Designing a Nanobody for a Rhodococcus DUF7352 Protein

The nanobody covers a patch of strands and loops on a DUF7352 domain-containing protein from Rhodococcus, where acidic side chains lie among nonpolar and aromatic ones. Nothing here was measured: all structures and binding effects are computed.

Target: MHGPAAPVPAIHTSDYGIGDRAVRTRTIHRVNFEITDTVTVDLPTGARLLHVAPCRQHPDRRIDLWYECRVGVPARPHTLHVEGTGHPIVDDALYVGTVVASNGLVWHVYLDARLAQEVVLP

Starting nanobody: QVQLVESGGGLVQAGGSLRLSCAASGSTSSLMYMGWYRQAPGKERELVAAIKVRSGRTYYADSVKGRFTISRDNAKNTVYLQMNSLKPEDTAVYYCAARTFLTEEFYWGQGTQVTVSS

The predicted pose of the binder on its target:
Amino acid sequence: MHGPAAPVPAIHTSDYGIGDRAVRTRTIHRVNFEITDTVTVDLPTGARLLHVAPCRQHPDRRIDLWYECRVGVPARPHTLHVEGTGHPIVDDALYVGTVVASNGLVWHVYLDARLAQEVVLP
Amino acid sequence: QVQLVESGGGLVQAGGSLRLSCAASGSTSSLMYMGWYRQAPGKERELVAAIKVRSGRTYYADSVKGRFTISRDNAKNTVYLQMNSLKPEDTAVYYCAARTFLTEEFYWGQGTQVTVSS
């Protein structure tokens, strides 16, 4: 389930120097994706990944990923690898979390390490 | 619900090449993973190479990197293992394995013998 984004104060602009001290706000968001072997999701730079769980609307075939981020930071594509138990793991992948889907299947979500420096793992 | 049939094994001299094939049939629309495992006498079955069906991503055991190549036919449902620069330690029964998005269990082929003589 995706809730509406809350209204937020002005963007923090540390790159613009000392004259603009807009309030920095962190918000929590969800991205949803299909269970497949590789998927691309958009995440803001610096996002902190919080949790993965079965999608509440399609708990047998989709995964929710929760993250927090700062308002106004642009999203960039990130690659996630979804693995079954016993699957080999790509050397450059970092663990995000494990989901037990409603049909009893277990899926392990990994983040492609090439982009890992841009987000914070759970 | 998935049947796997391996072919291409045999006897070859060290330094030679073989190509193994694995044809999948049955309920193949949900295939996620196909791979090759091998088991030498007195040893545990070990992963040799794997391919993710949708993305095409491949994985190789360190002992075969640079010598073996896994690939999948564009017509799909058939996976190949090209084995070059074979060594006597590659001697084993080679098994095709597959997994679907619908079950946790692996499906296995019958195995094909590869023997590398010096």

Numbering runs sequentially along each chain, rather than by an antibody scheme. All replacements are in the binder, and the starting nanobody is the first lead.

Mutant 1. True or false: Met32→Leu, Ala50→Arg, Arg54→Met and Arg57→Met together outperform the current lead. Prediction: false, they underperform badly. No reliable complex emerges. In the lead, CDR1's Met32 rests against target Asp37, His87 and Trp107. In CDR2, Ala50 grazes Pro88, Arg54 hydrogen-bonds to Thr36, and Arg57 meets Val90. Arginine may be too bulky at 50, though no replacement is isolated.

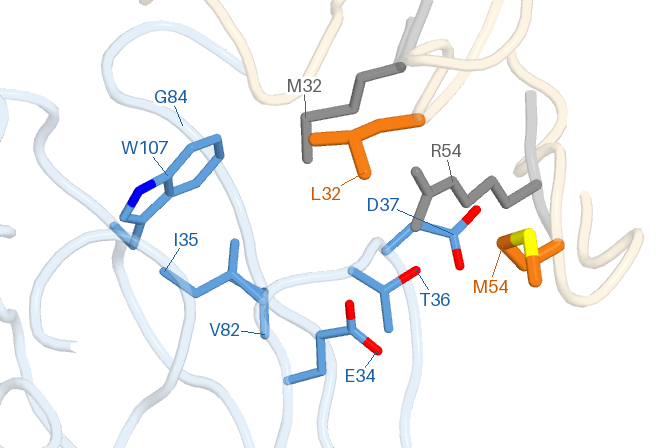
Met32→Leu and Arg54→Met near target Thr36, Asp37 and Trp107, with old side chains gray, new ones orange and target residues blue. Here and below, any dashes link polar atoms that lie close in one sampled model; the text follows the consensus of the predictions, so the two can differ.

Mutant 2. If we make Met32→Val and Arg99→Asn, do we lose affinity? Prediction: yes, it falls steeply. The binder cannot be placed with confidence. Both Met32 and CDR3's Arg99 touch target His87, the arginine with a hydrogen bond, so shortening both may leave that ring poorly supported.

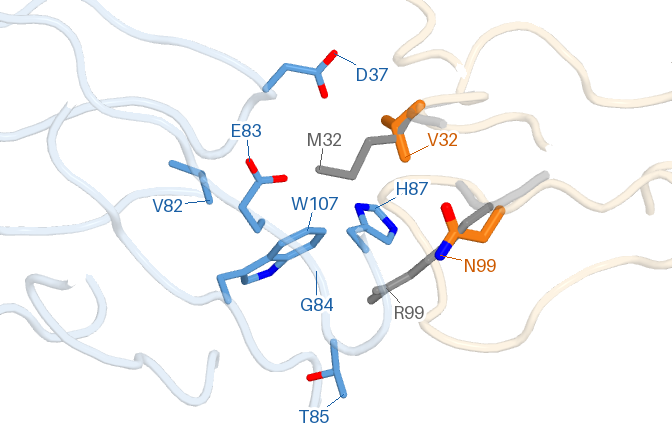
Arg99→Asn and Met32→Val near target Asp37, His87 and Trp107.

Mutant 3. Imagine the current lead with Tyr59→Phe, Arg99→Lys, Leu102→Val and Glu104→Lys. How does its affinity compare? Prediction: it is lower. In CDR2, Phe59 adds target Ile89 and Val90 to its Pro88 contact. In CDR3, Lys104 adds target Gly104, Val102 still skims Leu105, and Phe106 reaches His87. Lys99 loses the hydrogen bond to His87, a possible cost despite the broader contact.

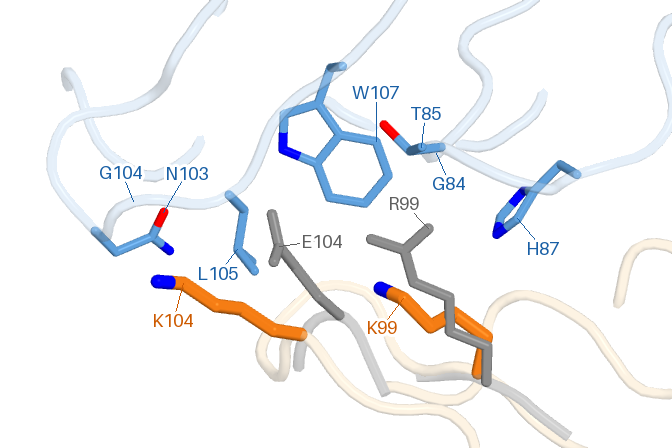
Arg99→Lys and Glu104→Lys near target His87, Gly104 and Leu105.

Mutant 4. Do Ala50→Tyr, Arg54→Lys, Arg99→Gly and Leu102→Gly tighten binding? Prediction: no, it is much weaker. The binding arrangement is uncertain. Gly99 has no side chain to offer target His87, two glycines could loosen CDR3, and Tyr50 might crowd Pro88.

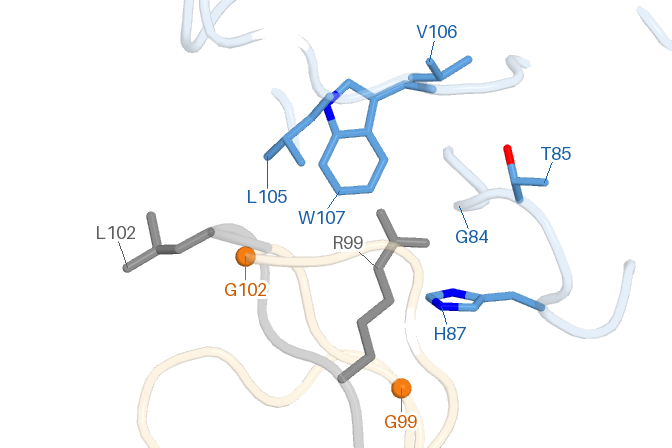
Arg99→Gly and Leu102→Gly near target His87, Leu105 and Trp107.

Mutant 5. Is Leu102→Glu with Glu104→Ile an upgrade for binding? Prediction: no, it is a downgrade. Position 102 still brushes target Leu105, and Ile104 leans on it as the glutamate did. These unchanged contacts do not explain the decline.

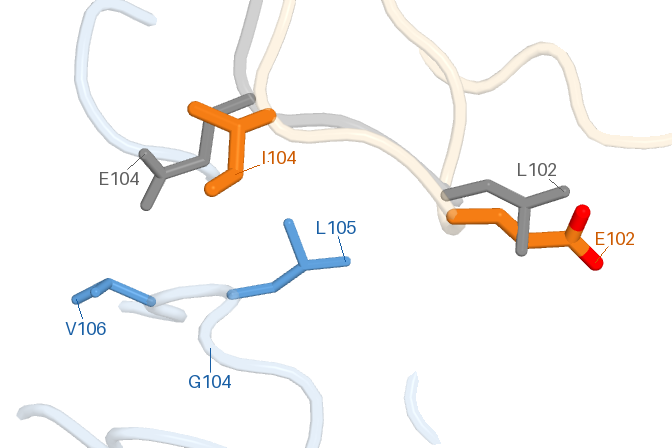
Glu104→Ile and Leu102→Glu near target Gly104, Leu105 and Val106.

Mutant 6. True or false: Tyr33→Met, Arg57→Met, Arg99→Thr and Glu104→Asp together outperform the current lead. Prediction: true, they bind better. Met57 keeps target Val90 and adds His81, which plausibly suits a flexible, uncharged side chain. Thr99 preserves the His87 hydrogen bond. CDR1's Met33 keeps Pro88 but gives up His87, and Asp104 largely withdraws from Leu105. Elsewhere, binder Ser55 gains Thr38, and Phe106 gains Gly86 and His87. The credit cannot be divided, and all four replacements carry forward as the current lead.

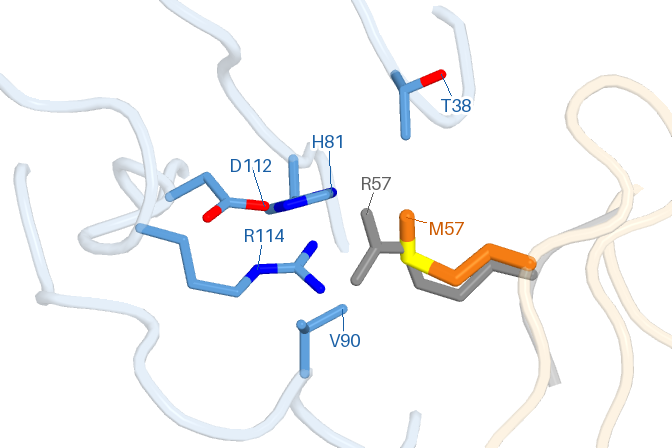
Arg57→Met near target His81 and Val90.

Mutant 7. If we make Ser55→Leu, Met57→Asn, Tyr59→Leu and Phe106→Ile, do we lose affinity? Prediction: yes, a great deal. No dependable structure results. In the lead, Ser55 hydrogen-bonds to target Asp37 and Tyr59 to Glu83, which leucine side chains cannot do. Asn57 and Ile106 may also cover less of Val90 and His87, respectively.

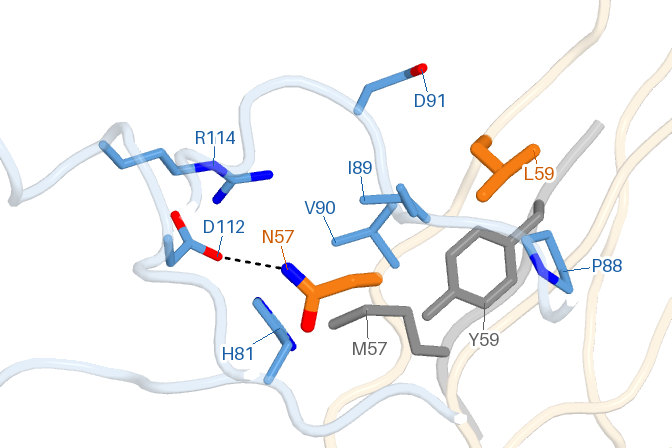
Tyr59→Leu and Met57→Asn near target His81, Pro88 and Val90.

Mutant 8. Imagine changing only Lys52→Asn and Phe106→Arg. How does affinity compare? Prediction: it is far lower. The model settles on no clear complex. Neutral asparagine cannot reproduce the salt bridge from CDR2's Lys52 to target Glu83, while Arg106 puts a charge where a ring lay against Gly86 and His87. Either could be responsible.

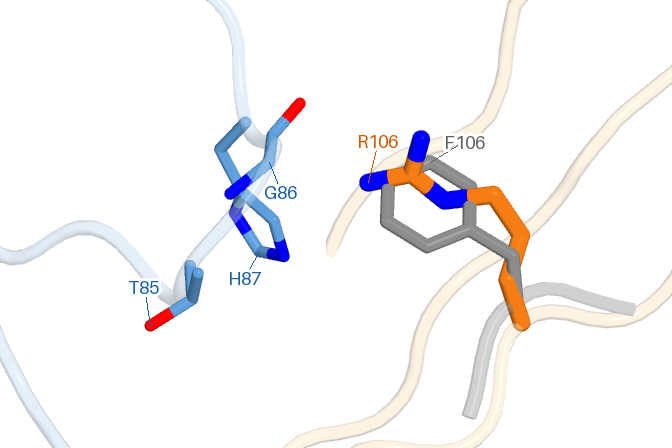
Phe106→Arg, overlaid on the earlier design's pose, near target Gly86 and His87.

Mutant 9. Do Arg54→Tyr, Tyr59→Glu, Phe101→Tyr and Phe106→Asp tighten binding? Prediction: no, it weakens sharply. Docking is unresolved. Two binder rings become acids, and Glu59 could be repelled by target Glu83. Tyr101 also adds a hydroxyl where CDR3 meets Thr36, Asp37 and Trp107.

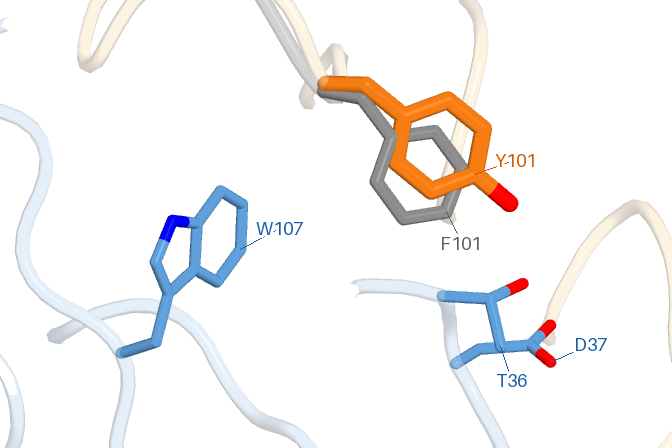
Phe101→Tyr, overlaid on the earlier design's pose, near target Thr36, Asp37 and Trp107.

Mutant 10. Is the combination of Met32→Tyr, Arg54→Tyr, Ser55→Thr and Thr103→Met an upgrade? Prediction: no, it is a major downgrade. No trustworthy placement is found. The first three positions all adjoin target Asp37, where rings or an extra methyl might not fit. CDR3's Thr103 had only slight contact with Leu105.

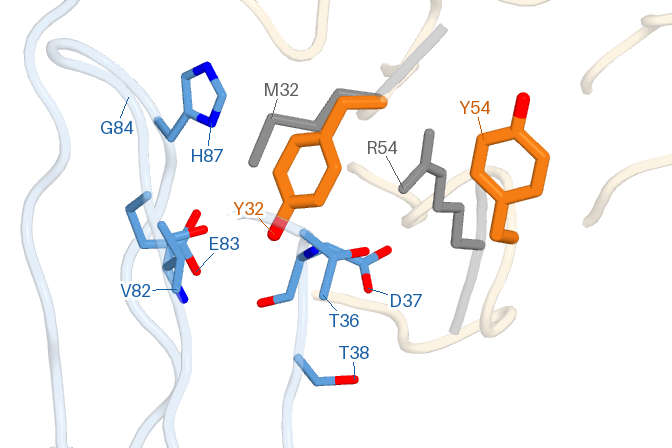
Met32→Tyr and Arg54→Tyr, overlaid on the earlier design's pose, near target Thr36, Asp37 and His87.

Mutant 11. True or false: Tyr59→Gly, Thr99→Gln, Phe101→Thr and Asp104→Thr together outperform the current lead. Prediction: false, they fall far short. The new contacts cannot be read reliably. Removing the rings at 59 and 101 probably uncovers target Pro88 and Trp107, weakening two separate parts of the interface.

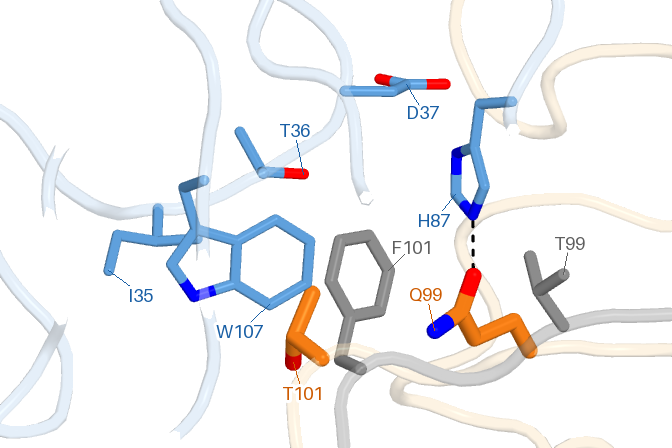
Phe101→Thr and Thr99→Gln near target Thr36, His87 and Trp107.

Mutant 12. If we make Arg54→Lys and Leu102→Ile, do we lose affinity? Prediction: no, it stays about the same. Lys54 loses the hydrogen bond to target Thr36 but keeps the backbone one with Asp37, and Ile102 remains at the fringe of Leu105. The Thr36 bond therefore seems dispensable. Neither replacement is adopted.

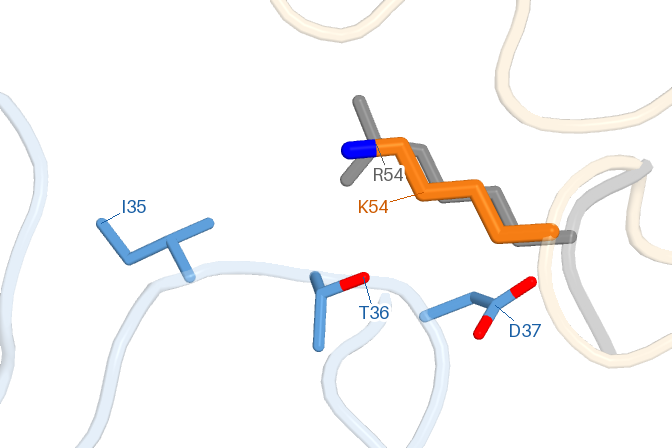
Arg54→Lys near target Ile35, Thr36 and Asp37.

Mutant 13. Imagine the current lead with Val53→Ile, Met57→Gln, Tyr59→Arg and Asp104→Phe. How does affinity compare? Prediction: it is much lower. Arg59 gains a salt bridge to target Asp91 and a hydrogen bond to Ile89's backbone, but loses Glu83 and Val90. Gln57 loses His81, Phe104 settles against Leu105, and Ile53 still only grazes Asp37. Binder Met33 leaves Pro88, and Thr99 loses its His87 hydrogen bond. The new polar bonds apparently cannot offset the other changes.

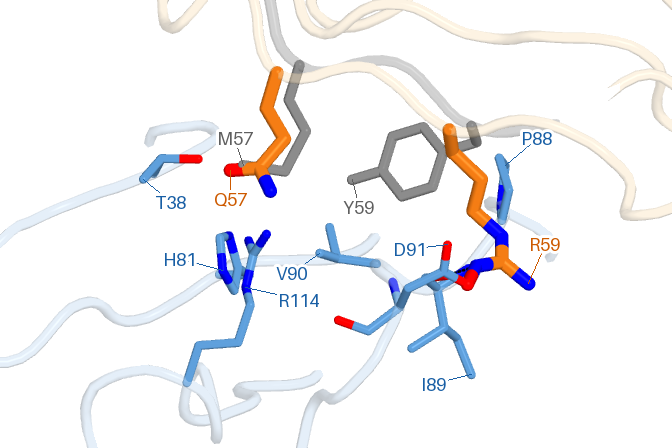
Tyr59→Arg and Met57→Gln near target His81, Ile89, Val90 and Asp91.

Mutant 14. Do Ala50→Lys, Lys52→Arg, Tyr59→Trp and Phe101→His tighten binding? Prediction: no, it is far weaker. No convincing fit appears. Three larger side chains may crowd CDR2 against target Glu83 and Pro88, while His101 offers Trp107 a more polar partner.

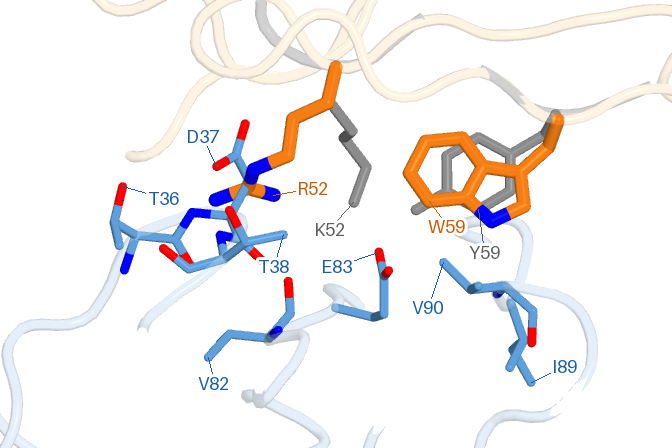
Lys52→Arg and Tyr59→Trp, overlaid on the earlier design's pose, near target Asp37, Glu83 and Val90.

Mutant 15. Is the combination of Lys52→Arg, Ser55→Lys, Phe101→Tyr and Asp104→Lys an upgrade? Prediction: no, it is a steep downgrade. The binder's position is left in doubt. Positive charge might seem suited to target Asp37 and Glu83, but the compact Ser55 hydrogen bond and the reach of Lys52 may matter more.

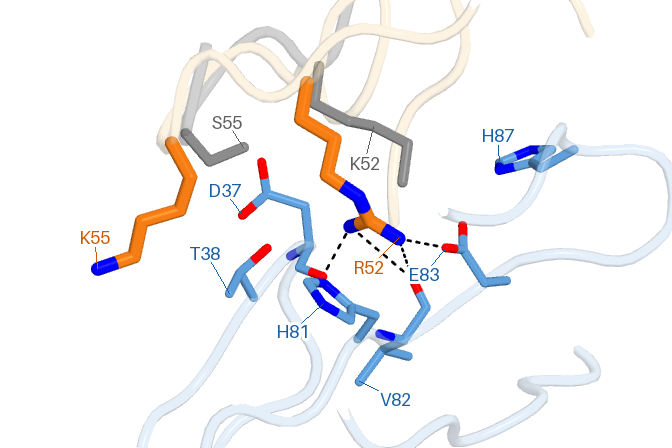
Lys52→Arg and Ser55→Lys near target Asp37, Thr38 and Glu83.

Mutant 16. True or false: Met32→Thr, Tyr59→Asp, Leu102→Lys and Phe106→Tyr together outperform the current lead. Prediction: false, they underperform by a wide margin. The modelled complex is unreliable. Thr32 may be too short to span target His87 and Trp107, Asp59 brings a charge near Glu83, and Tyr106 adds a hydroxyl by Gly86 and His87.

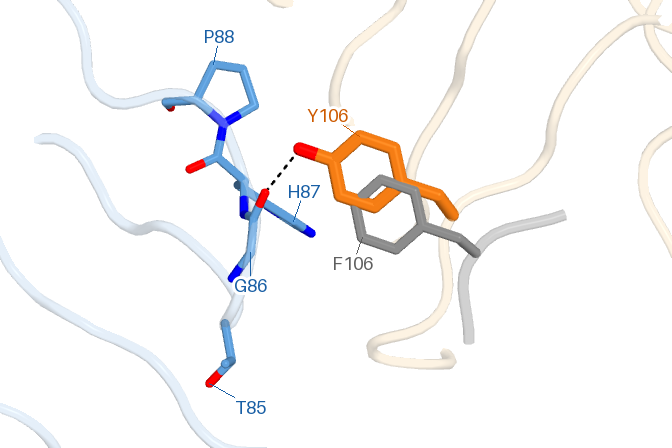
Phe106→Tyr near target Gly86, His87 and Pro88.

Mutant 17. If we make Tyr59→Ile and Leu102→Ala, do we lose affinity? Prediction: no, we gain it. Ile59 keeps target Pro88 and Val90 while giving up Ile89 and the Glu83 hydrogen bond. Ala102 still skims Leu105. Binder Met33 loses Pro88, Ser55 loses Thr38, and Thr99 loses its His87 hydrogen bond. Isoleucine may suit the nonpolar Pro88 and Val90, but the contacts do not explain the gain. Both replacements carry forward.

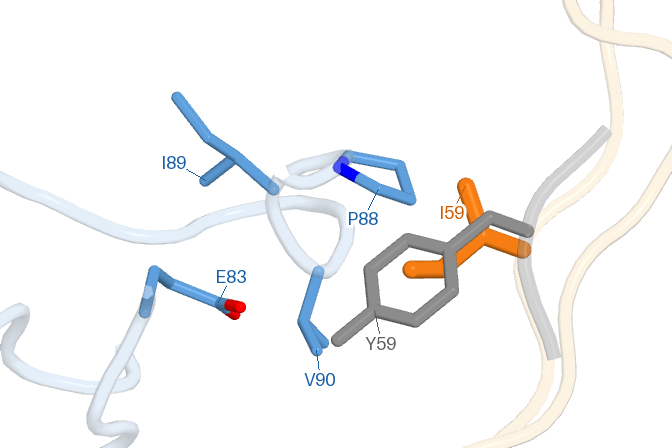
Tyr59→Ile near target Glu83, Pro88 and Val90.

Mutant 17 is the best design overall, predicted to bind better than the start, with moderate confidence in its interface. It carries Tyr33→Met, Arg57→Met, Tyr59→Ile, Arg99→Thr, Leu102→Ala and Glu104→Asp.

Final nanobody: QVQLVESGGGLVQAGGSLRLSCAASGSTSSLMMMGWYRQAPGKERELVAAIKVRSGMTIYADSVKGRFTISRDNAKNTVYLQMNSLKPEDTAVYYCAATTFATDEFYWGQGTQVTVSS

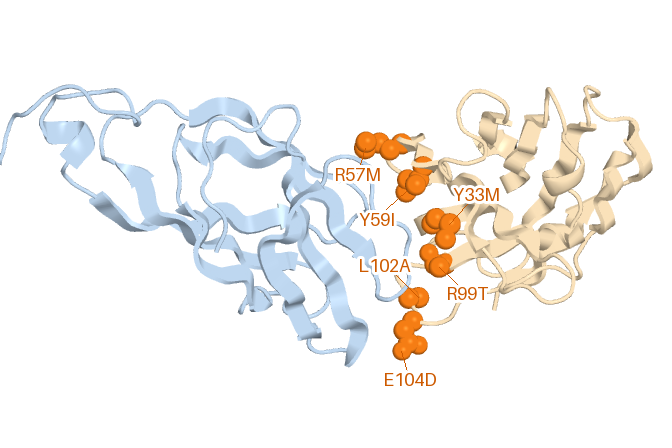
The final complex, with the target pale blue, the binder pale orange and side chains that differ from the start as orange spheres.

What does this target want? The predictions favor polar anchors at its acids: binder Lys52 pairing with Glu83, small Ser55 and the backbone at 54 bonding with Asp37, and framework Lys65 pairing with Asp91. Around these they favor uncharged cover: Met32 and Phe101 at target Trp107; Met32, Thr99 and Phe106 at His87; Met57 at His81 and Val90; and Ile59 with framework Leu47 at Pro88. Binder position 102 is peripheral and accepts alanine.

The predictions argue against enlarging Ala50, placing a charge at 59, or replacing Met32, Lys52, Ser55, Phe101 or Phe106. Every such change came with others, so these cautions remain inferences from combinations.